# A nanobody against a MerR regulatory protein

The surface covered by this nanobody, on the regulatory protein MerR from Planctomycetia, consisted of a helix rich in aromatic side chains and arginines, together with neighbouring loops and strands.

Target sequence: MTELQNIEERLARIEDVLQSLQLPKKEKYFYSTAEVAERLGLSQWYVRRLCALGEIKAEKHPENGRFLIPAKEVQRIESRRDALK

Starting nanobody: EVQLVESGGGLVQPGGSLRLSCAASGFTISSYGMAWFRQAPGKEREFVAESGGDGRTFYGASVVGRFTMSRDDSKNTVYLQMNSLRAEDTAVYYCAAQSDDSETDEFDYWGQGTLVTVSS

The predicted pose of the binder on its target:
Amino acid sequence: MTELQNIEERLARIEDVLQSLQLPKKEKYFYSTAEVAERLGLSQWYVRRLCALGEIKAEKHPENGRFLIPAKEVQRIESRRDALK
Amino acid sequence: EVQLVESGGGLVQPGGSLRLSCAASGFTISSYGMAWFRQAPGKEREFVAESGGDGRTFYGASVVGRFTMSRDDSKNTVYLQMNSLRAEDTAVYYCAAQSDDSETDEFDYWGQGTLVTVSS
């Protein structure tokens, strides 16, 4: 096992602990663009574009700039799925 | 080596038309969102158009109805048909690419640009 692989494993464990402290429930608080795209049957590119345009209300992760879509926003989008087609 | 090479720029009169091309090498555009941006001297870069692999296309408000973006995946090339050109369309036009599965709104690759001048 390489030094890099060992570091990656330790980082993954830290991330798991941090997530459990913030998200004590099994339910997700945030979804990725990939996860929303899969749920809605849309391309990830389209979901990402909608986030960038503000049509999907998303936050950006402070460290890496990835879109984070709140669970309540996902519920809103699912109720209006045909409008996003 | 990844490259995006724009071509087709030039001098055109107001009301005229011009078609830009962007040939991609080093990757296959079929899994990329492809976009056109433009930048006039002294101004911020402006979004012009973007097309995803899913067939959808978005346009900037300043060009909607006048510009048409298209893709030819078999030639690994995207195009920008510019009609009803105005002096305000004068800019260097850039092609850009972002992987369809990216989780951010940043583009991975940029071309060197092609100059379009609209002048009477």
């Amino acid at each position: 096992m390489t030094e890099l692989q060992n570091i990656e494993e330790r980082l993954a464990r830290i991330e798991d602990v941090l997530q459990s402290l913030q998200l004590p429930k099994k339910e997700k608080y945030f979804y990725s663009t990939a996860e929303v795209a899969e749920r809605l049957g849309l391309s990830q590119w389209y979901v990402r574009r909608l986030c960038a345009l503000g049509e999907i209300k998303a936050e950006k992760h402070p460290e890496n700039g990835r879109f984070l879509i709140p669970a309540k926003e996902v519920q809103r989008i699912e109720s209006r799925r045909d409008a996003l087609k | 080596e990844v490259q995006l090479v724009e071509s087709g720029g030039g001098l055109v009169q107001p009301g005229g038309s011009l078609r830009l091309s962007c040939a991609a090498s080093g990757f296959t555009i079929s899994s990329y969102g492809m976009a056109w941006f433009r930048q006039a001297p002294g101004k911020e870069r402006e979004f012009v158009a973007e097309s995803g692999g899913d067939g959808r296309t978005f346009y900037g408000a300043s060009v909607v109805g006048r510009f048409t973006m298209s893709r030819d995946d078999s030639k690994n090339t995207v195009y920008l048909q510019m009609n009803s050109l105005r002096a305000e369309d004068t800019a260097v036009y850039y092609c850009a690419a972002q992987s369809d599965d990216s989780e951010t709104d940043e583009f991975d690759y940029w071309g060197q640009g092609t100059l379009v001048t609209v002048s009477s």

All structures and outcomes here were computed, and none was tested experimentally. Residues are numbered sequentially along each chain, without an antibody numbering scheme.

Initially, the nanobody's CDR2 loop lay against target Trp45, Tyr46 and Arg49, while CDR3 ran past Gln44 and Arg48 to the strand bearing Arg66 and Phe67. Each variant was built from, and compared with, the best design so far, called the reference.

## The helix face and its border

Phe58Pro, in CDR2, came out ahead in the prediction and became the reference. Phenylalanine had packed against target Trp45, Tyr46, Arg49 and Leu53. Proline kept all but Leu53, which was taken up, along with Arg49, by the nanobody's framework residue Phe47. Binder Glu50 lost a hydrogen bond to Trp45 but gained a salt bridge to Arg48, and some CDR3 backbone hydrogen bonds disappeared. The smaller ring may have let the nanobody settle differently on the helix.

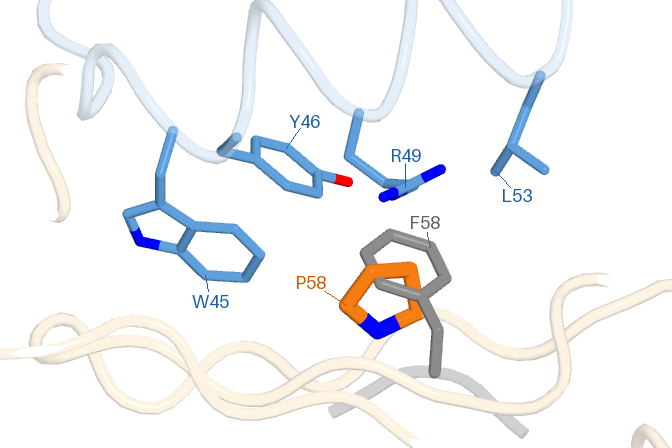
Phe58Pro beside target Trp45, Tyr46, Arg49 and Leu53, with the old side chain gray, the new one orange and target residues blue. In every panel, a dashed line is a polar contact in that particular model; some don't hold up in repeat predictions, and the text doesn't count them.

Asp54Leu, Pro58Leu and Asp105Asn together were expected to reduce affinity sharply, and no reliable binding pose emerged. In the reference, Asp54 hydrogen-bonded to target Ser43 and Trp45, which a leucine side chain cannot do. Pro58 sat on the helix, and Asp105 now paired with Arg49. The blame could not be assigned to one substitution.

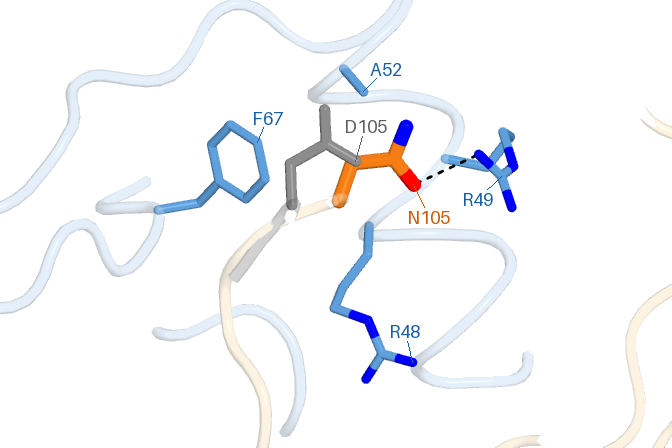
Asp105Asn with target Arg48, Arg49, Ala52 and Phe67.

Asp105Asn alone, in CDR3, was predicted to be harmful, though less so. Asparagine still rested on target Phe67 but lost the Arg49 salt bridge and the packing against Ala52. Since the two side chains are similar in shape, the missing charge was the likely cause.

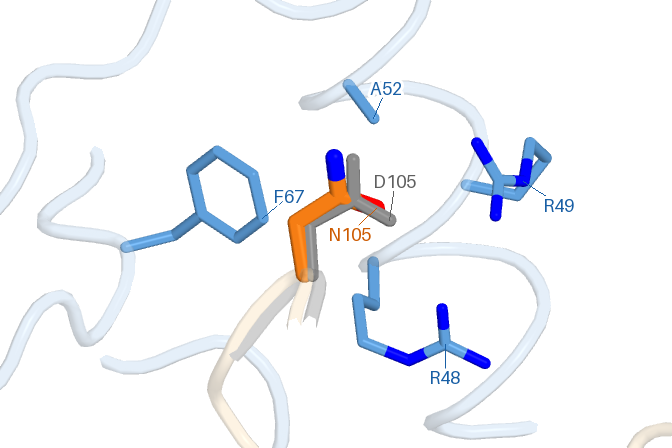
Asp105Asn near target Arg48, Arg49, Ala52 and Phe67.

## Around Trp45 and Phe67

For Arg56Val in CDR2, the predicted effect was strongly negative, and the complex could not be modelled with confidence. Arginine had lain against target Trp45 and Tyr46. Its long, flat-ended side chain suits aromatic rings, and valine was probably too short to replace it.

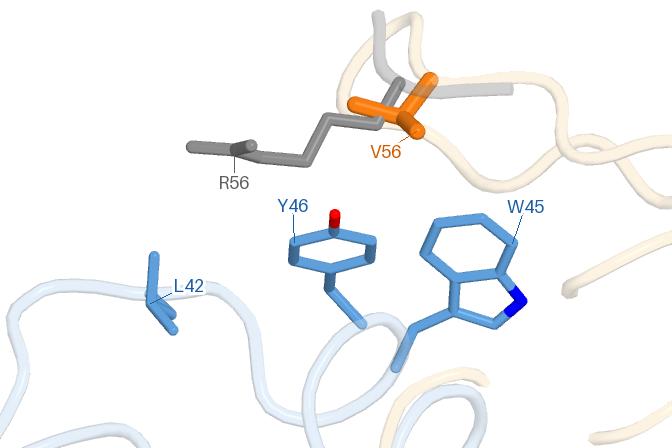
Arg56Val with target Leu42, Trp45 and Tyr46.

Ser51Trp fell far behind in the prediction, leaving the pose uncertain. The CDR2 serine had only grazed target Trp45, so lost contacts explained little. A bulky indole may have distorted the loop.

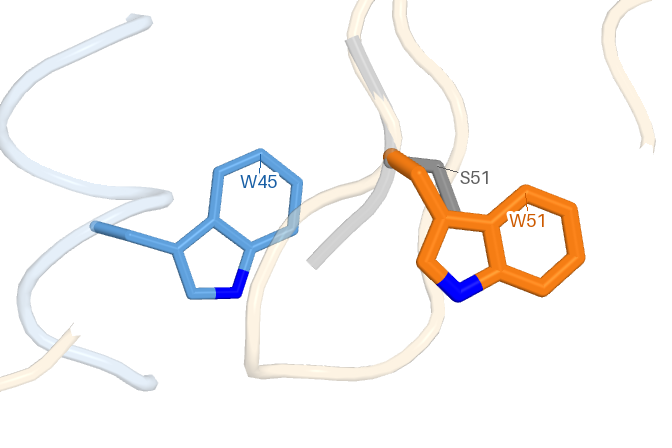
Ser51Trp near target Trp45, with the variant laid onto the reference pose.

With Asp105Gly, predicted affinity was much lower. The contacts with target Arg49 and Ala52 vanished, and glycine merely brushed Gly65 and Phe67. Binder Glu50 also lost its bridge to Arg48, and Asp100 its backbone bond to Trp45, although Ser99 and Ser102 regained backbone bonds. Glycine gave up the Phe67 packing as well as the charge, which may explain why it fared worse than asparagine.

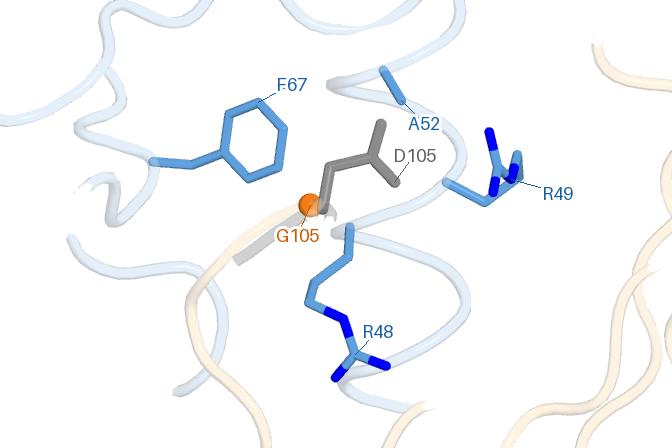
Asp105Gly with target Arg48, Arg49, Ala52 and Phe67.

Gly52Asp, in CDR2, was predicted to be very harmful and gave no dependable pose. Glycine had made only glancing contact with target Trp45. There may have been no room for a side chain, or the loop may have needed glycine's backbone freedom.

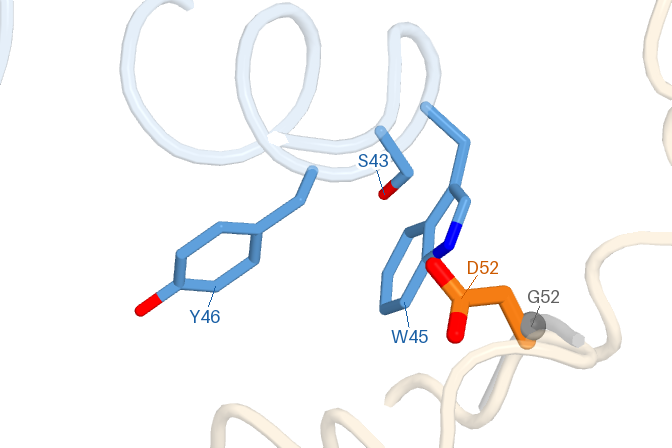
Gly52Asp, overlaid on the reference pose, near target Ser43, Trp45 and Tyr46.

## The target's arginines

The combination of Ser51Met, Ser102Trp and Glu103Thr came out far behind in the prediction, without a credible pose. Both serines had been marginal contacts, Ser51 with target Trp45 and Ser102 with Thr33, Gln44 and Arg48. Glu103 had formed a salt bridge with Arg66 and a backbone bond with Phe67. Added bulk, lost charge or both could have been responsible.

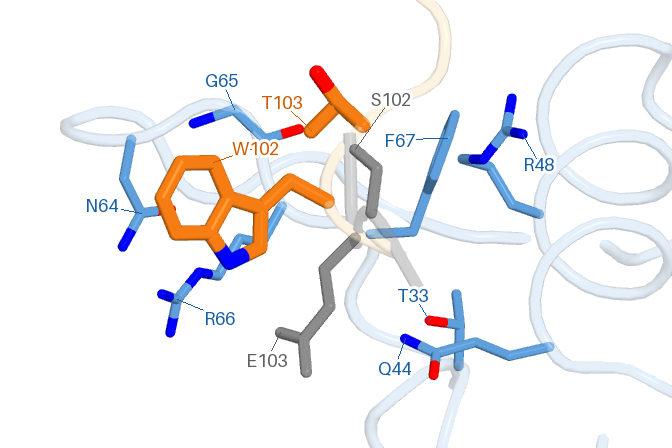
Glu103Thr and Ser102Trp, overlaid on the reference pose, with target Thr33, Gln44, Arg48 and Asn64 to Phe67.

Glu50His was expected to reduce affinity greatly, and the nanobody could no longer be placed reliably. This CDR2 glutamate had packed on target Trp45 while bridging Arg48 and Arg49. Histidine, usually neutral, presumably could not balance their positive charge.

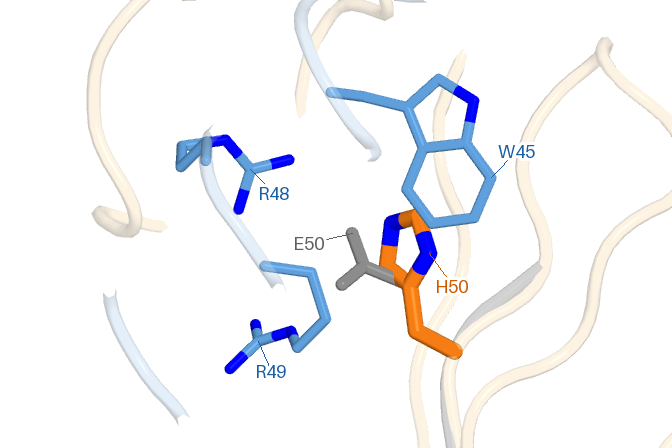
Glu50His, overlaid on the reference pose, beside target Trp45, Arg48 and Arg49.

Glu50Phe, Asp101Gly and Thr104Asn had a strongly negative predicted effect, again with no trustworthy pose. Asp101 and Thr104 had made backbone hydrogen bonds to target Gln44 and Arg48, respectively, and Thr104 had packed on Gly65 and Arg66. Removing the Glu50 charge might have sufficed, as the histidine variant suggested, but the substitutions were not separated.

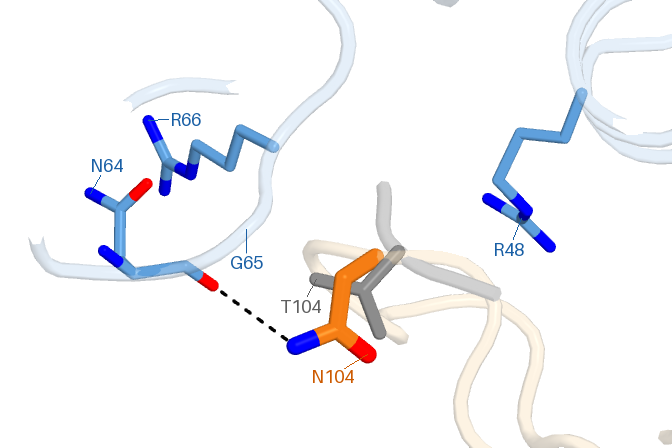
Thr104Asn with target Arg48, Asn64, Gly65 and Arg66.

## Where CDR1 and CDR3 meet the target

Gly33Ala, in CDR1, was predicted to be helpful and was carried forward. Glycine had made no steady contact, whereas the alanine methyl group packed against target Trp45, probably filling a small gap. Binder Ser99 also recovered its backbone bond to Arg48.

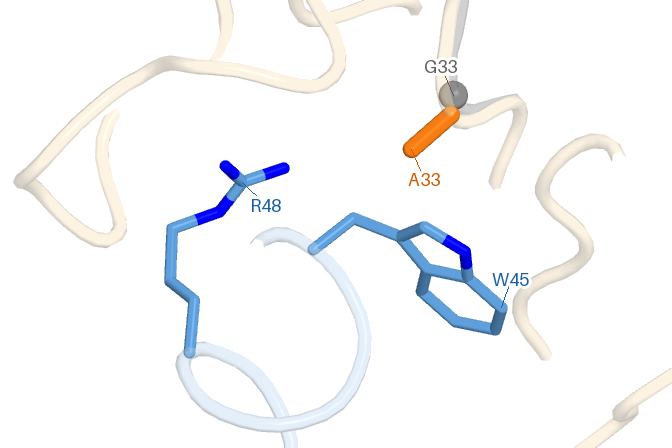
Gly33Ala beside target Trp45 and Arg48.

On this new reference, Asp105Asn again gave lower predicted affinity. Here the aspartate had paired with target Lys60. Asparagine kept the Phe67 packing but lost that salt bridge, and the Ser99 bond to Arg48 went too. A negative charge thus seemed useful with either basic partner.

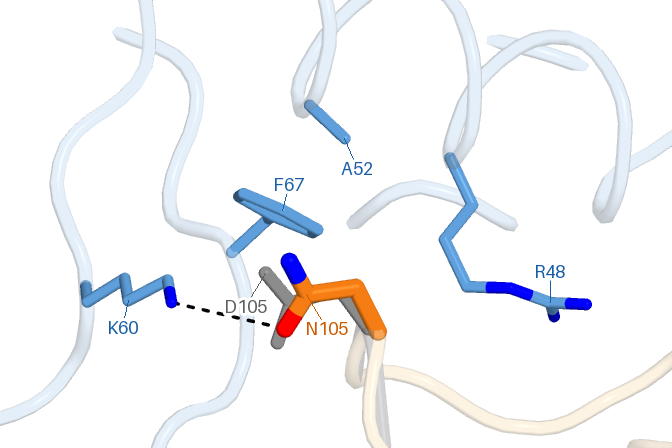
Asp105Asn with target Arg48, Ala52, Lys60 and Phe67.

Gln98Leu, Asp100Glu and Phe107Tyr, all in CDR3, were together expected to enhance affinity, and the reference took up all three. Leu98 packed on target Arg48 without glutamine's hydrogen bond. Glu100 kept the backbone bond to Trp45 and added packing against it. Phe107 had scarcely reached Arg49, but tyrosine, with its added hydroxyl, hydrogen-bonded to both Arg48 and Arg49. Meanwhile, binder positions 99, 100, 102 and 104 lost backbone bonds to Arg48. The new contacts may have outweighed these losses, but no single substitution could be credited.

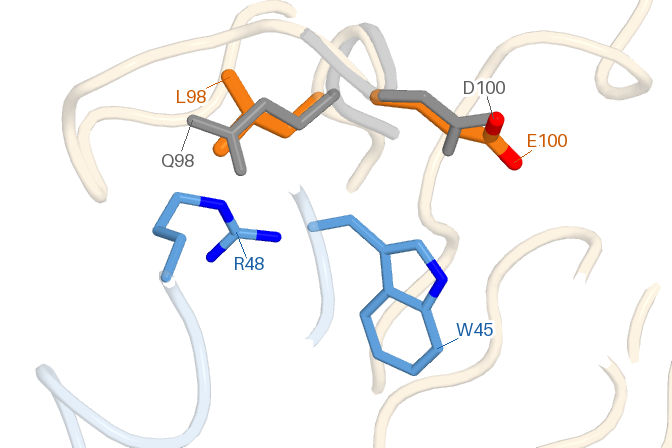
Asp100Glu and Gln98Leu with target Trp45 and Arg48.

Ala33Leu left predicted affinity much lower. Leucine still packed on target Trp45, but binder Glu100 lost its contacts with that residue and Leu98 came off Arg48, against which Asp105 now packed. The space apparently accommodated a methyl group, while the larger side chain displaced CDR3.

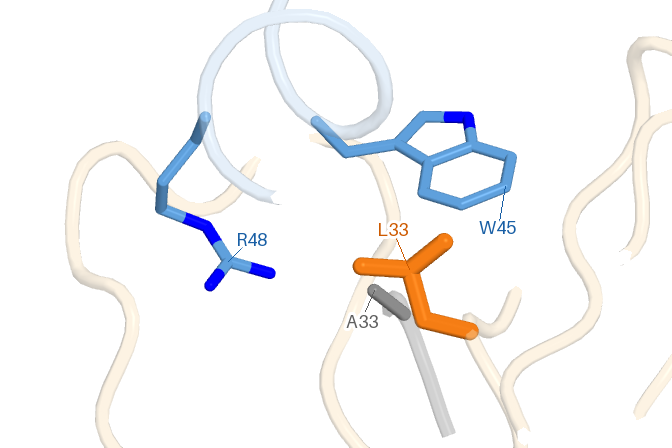
Ala33Leu beside target Trp45 and Arg48.

## CDR2 beside Trp45 and Tyr46

The predicted effect of Gly52Thr was severely negative, with no well-defined pose. A neutral side chain had now fared like aspartate at this position beside target Trp45, pointing to space or backbone geometry more than charge.

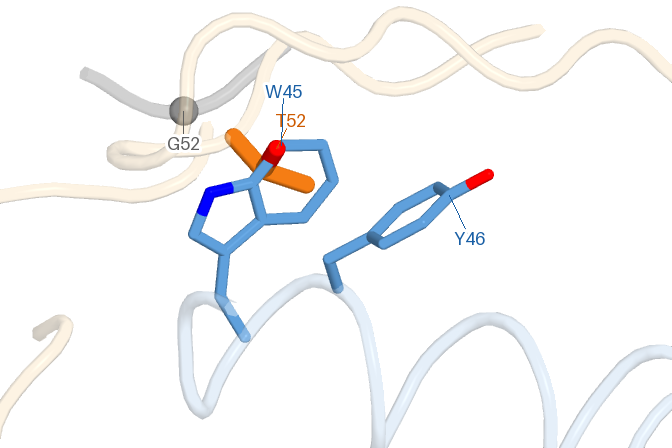
Gly52Thr, overlaid on the reference pose, near target Trp45 and Tyr46.

Gly52Asp, Arg56Phe and Pro58Asp together finished far behind in the prediction, with no convincing pose. They replaced the glycine beside target Trp45 and both residues that packed across Trp45 and Tyr46. Because Gly52Asp had been so damaging alone, little could be inferred about the other two.

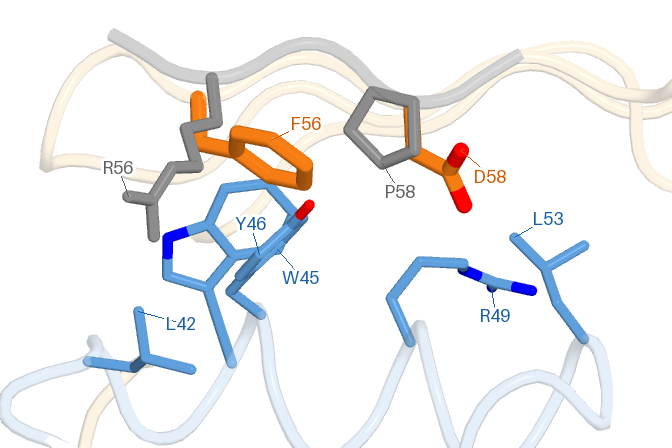
Arg56Phe and Pro58Asp, overlaid on the reference pose, with target Leu42, Trp45, Tyr46, Arg49 and Leu53.

## What the target wants from a binder

The best design carried Gly33Ala, Phe58Pro, Gln98Leu, Asp100Glu and Phe107Tyr. It came out far ahead of the start in the prediction, with a confidently modelled interface.

Final nanobody: EVQLVESGGGLVQPGGSLRLSCAASGFTISSYAMAWFRQAPGKEREFVAESGGDGRTPYGASVVGRFTMSRDDSKNTVYLQMNSLRAEDTAVYYCAALSEDSETDEYDYWGQGTLVTVSS

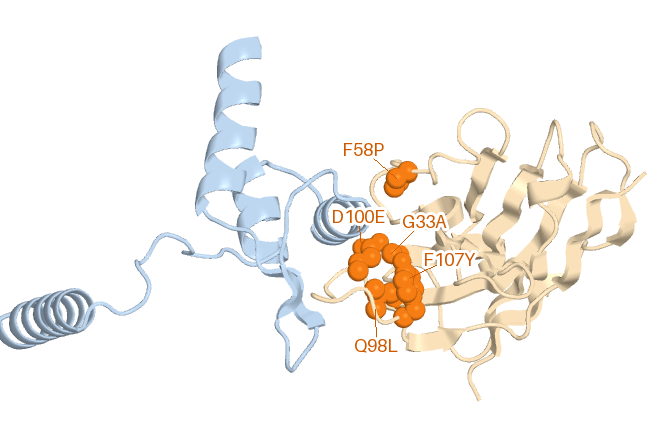
The final complex, with the target pale blue, the nanobody pale orange and side chains that differ from the start as orange spheres.

The predictions favored close packing around target Trp45: a methyl group at binder position 33, a long arginine at 56 and a compact proline at 58, with Asp54 supplying hydrogen bonds and Phe47 covering nearby Leu53. They also favored acidic residues facing the target's positive charges, with Glu50 against Arg48 and Arg49, and Asp105 against Lys60 or Arg49. Leu98, Glu100 and Tyr107 were favored as a set, while Glu103 and Thr104 held CDR3 against the region around Arg66.

The changes to avoid, by the same predictions, were removing the charge at 50 or 105, shortening Arg56, adding bulk at 51, going from alanine to leucine at 33, and replacing Gly52. Even positions that made little contact with the target could be intolerant of a larger side chain.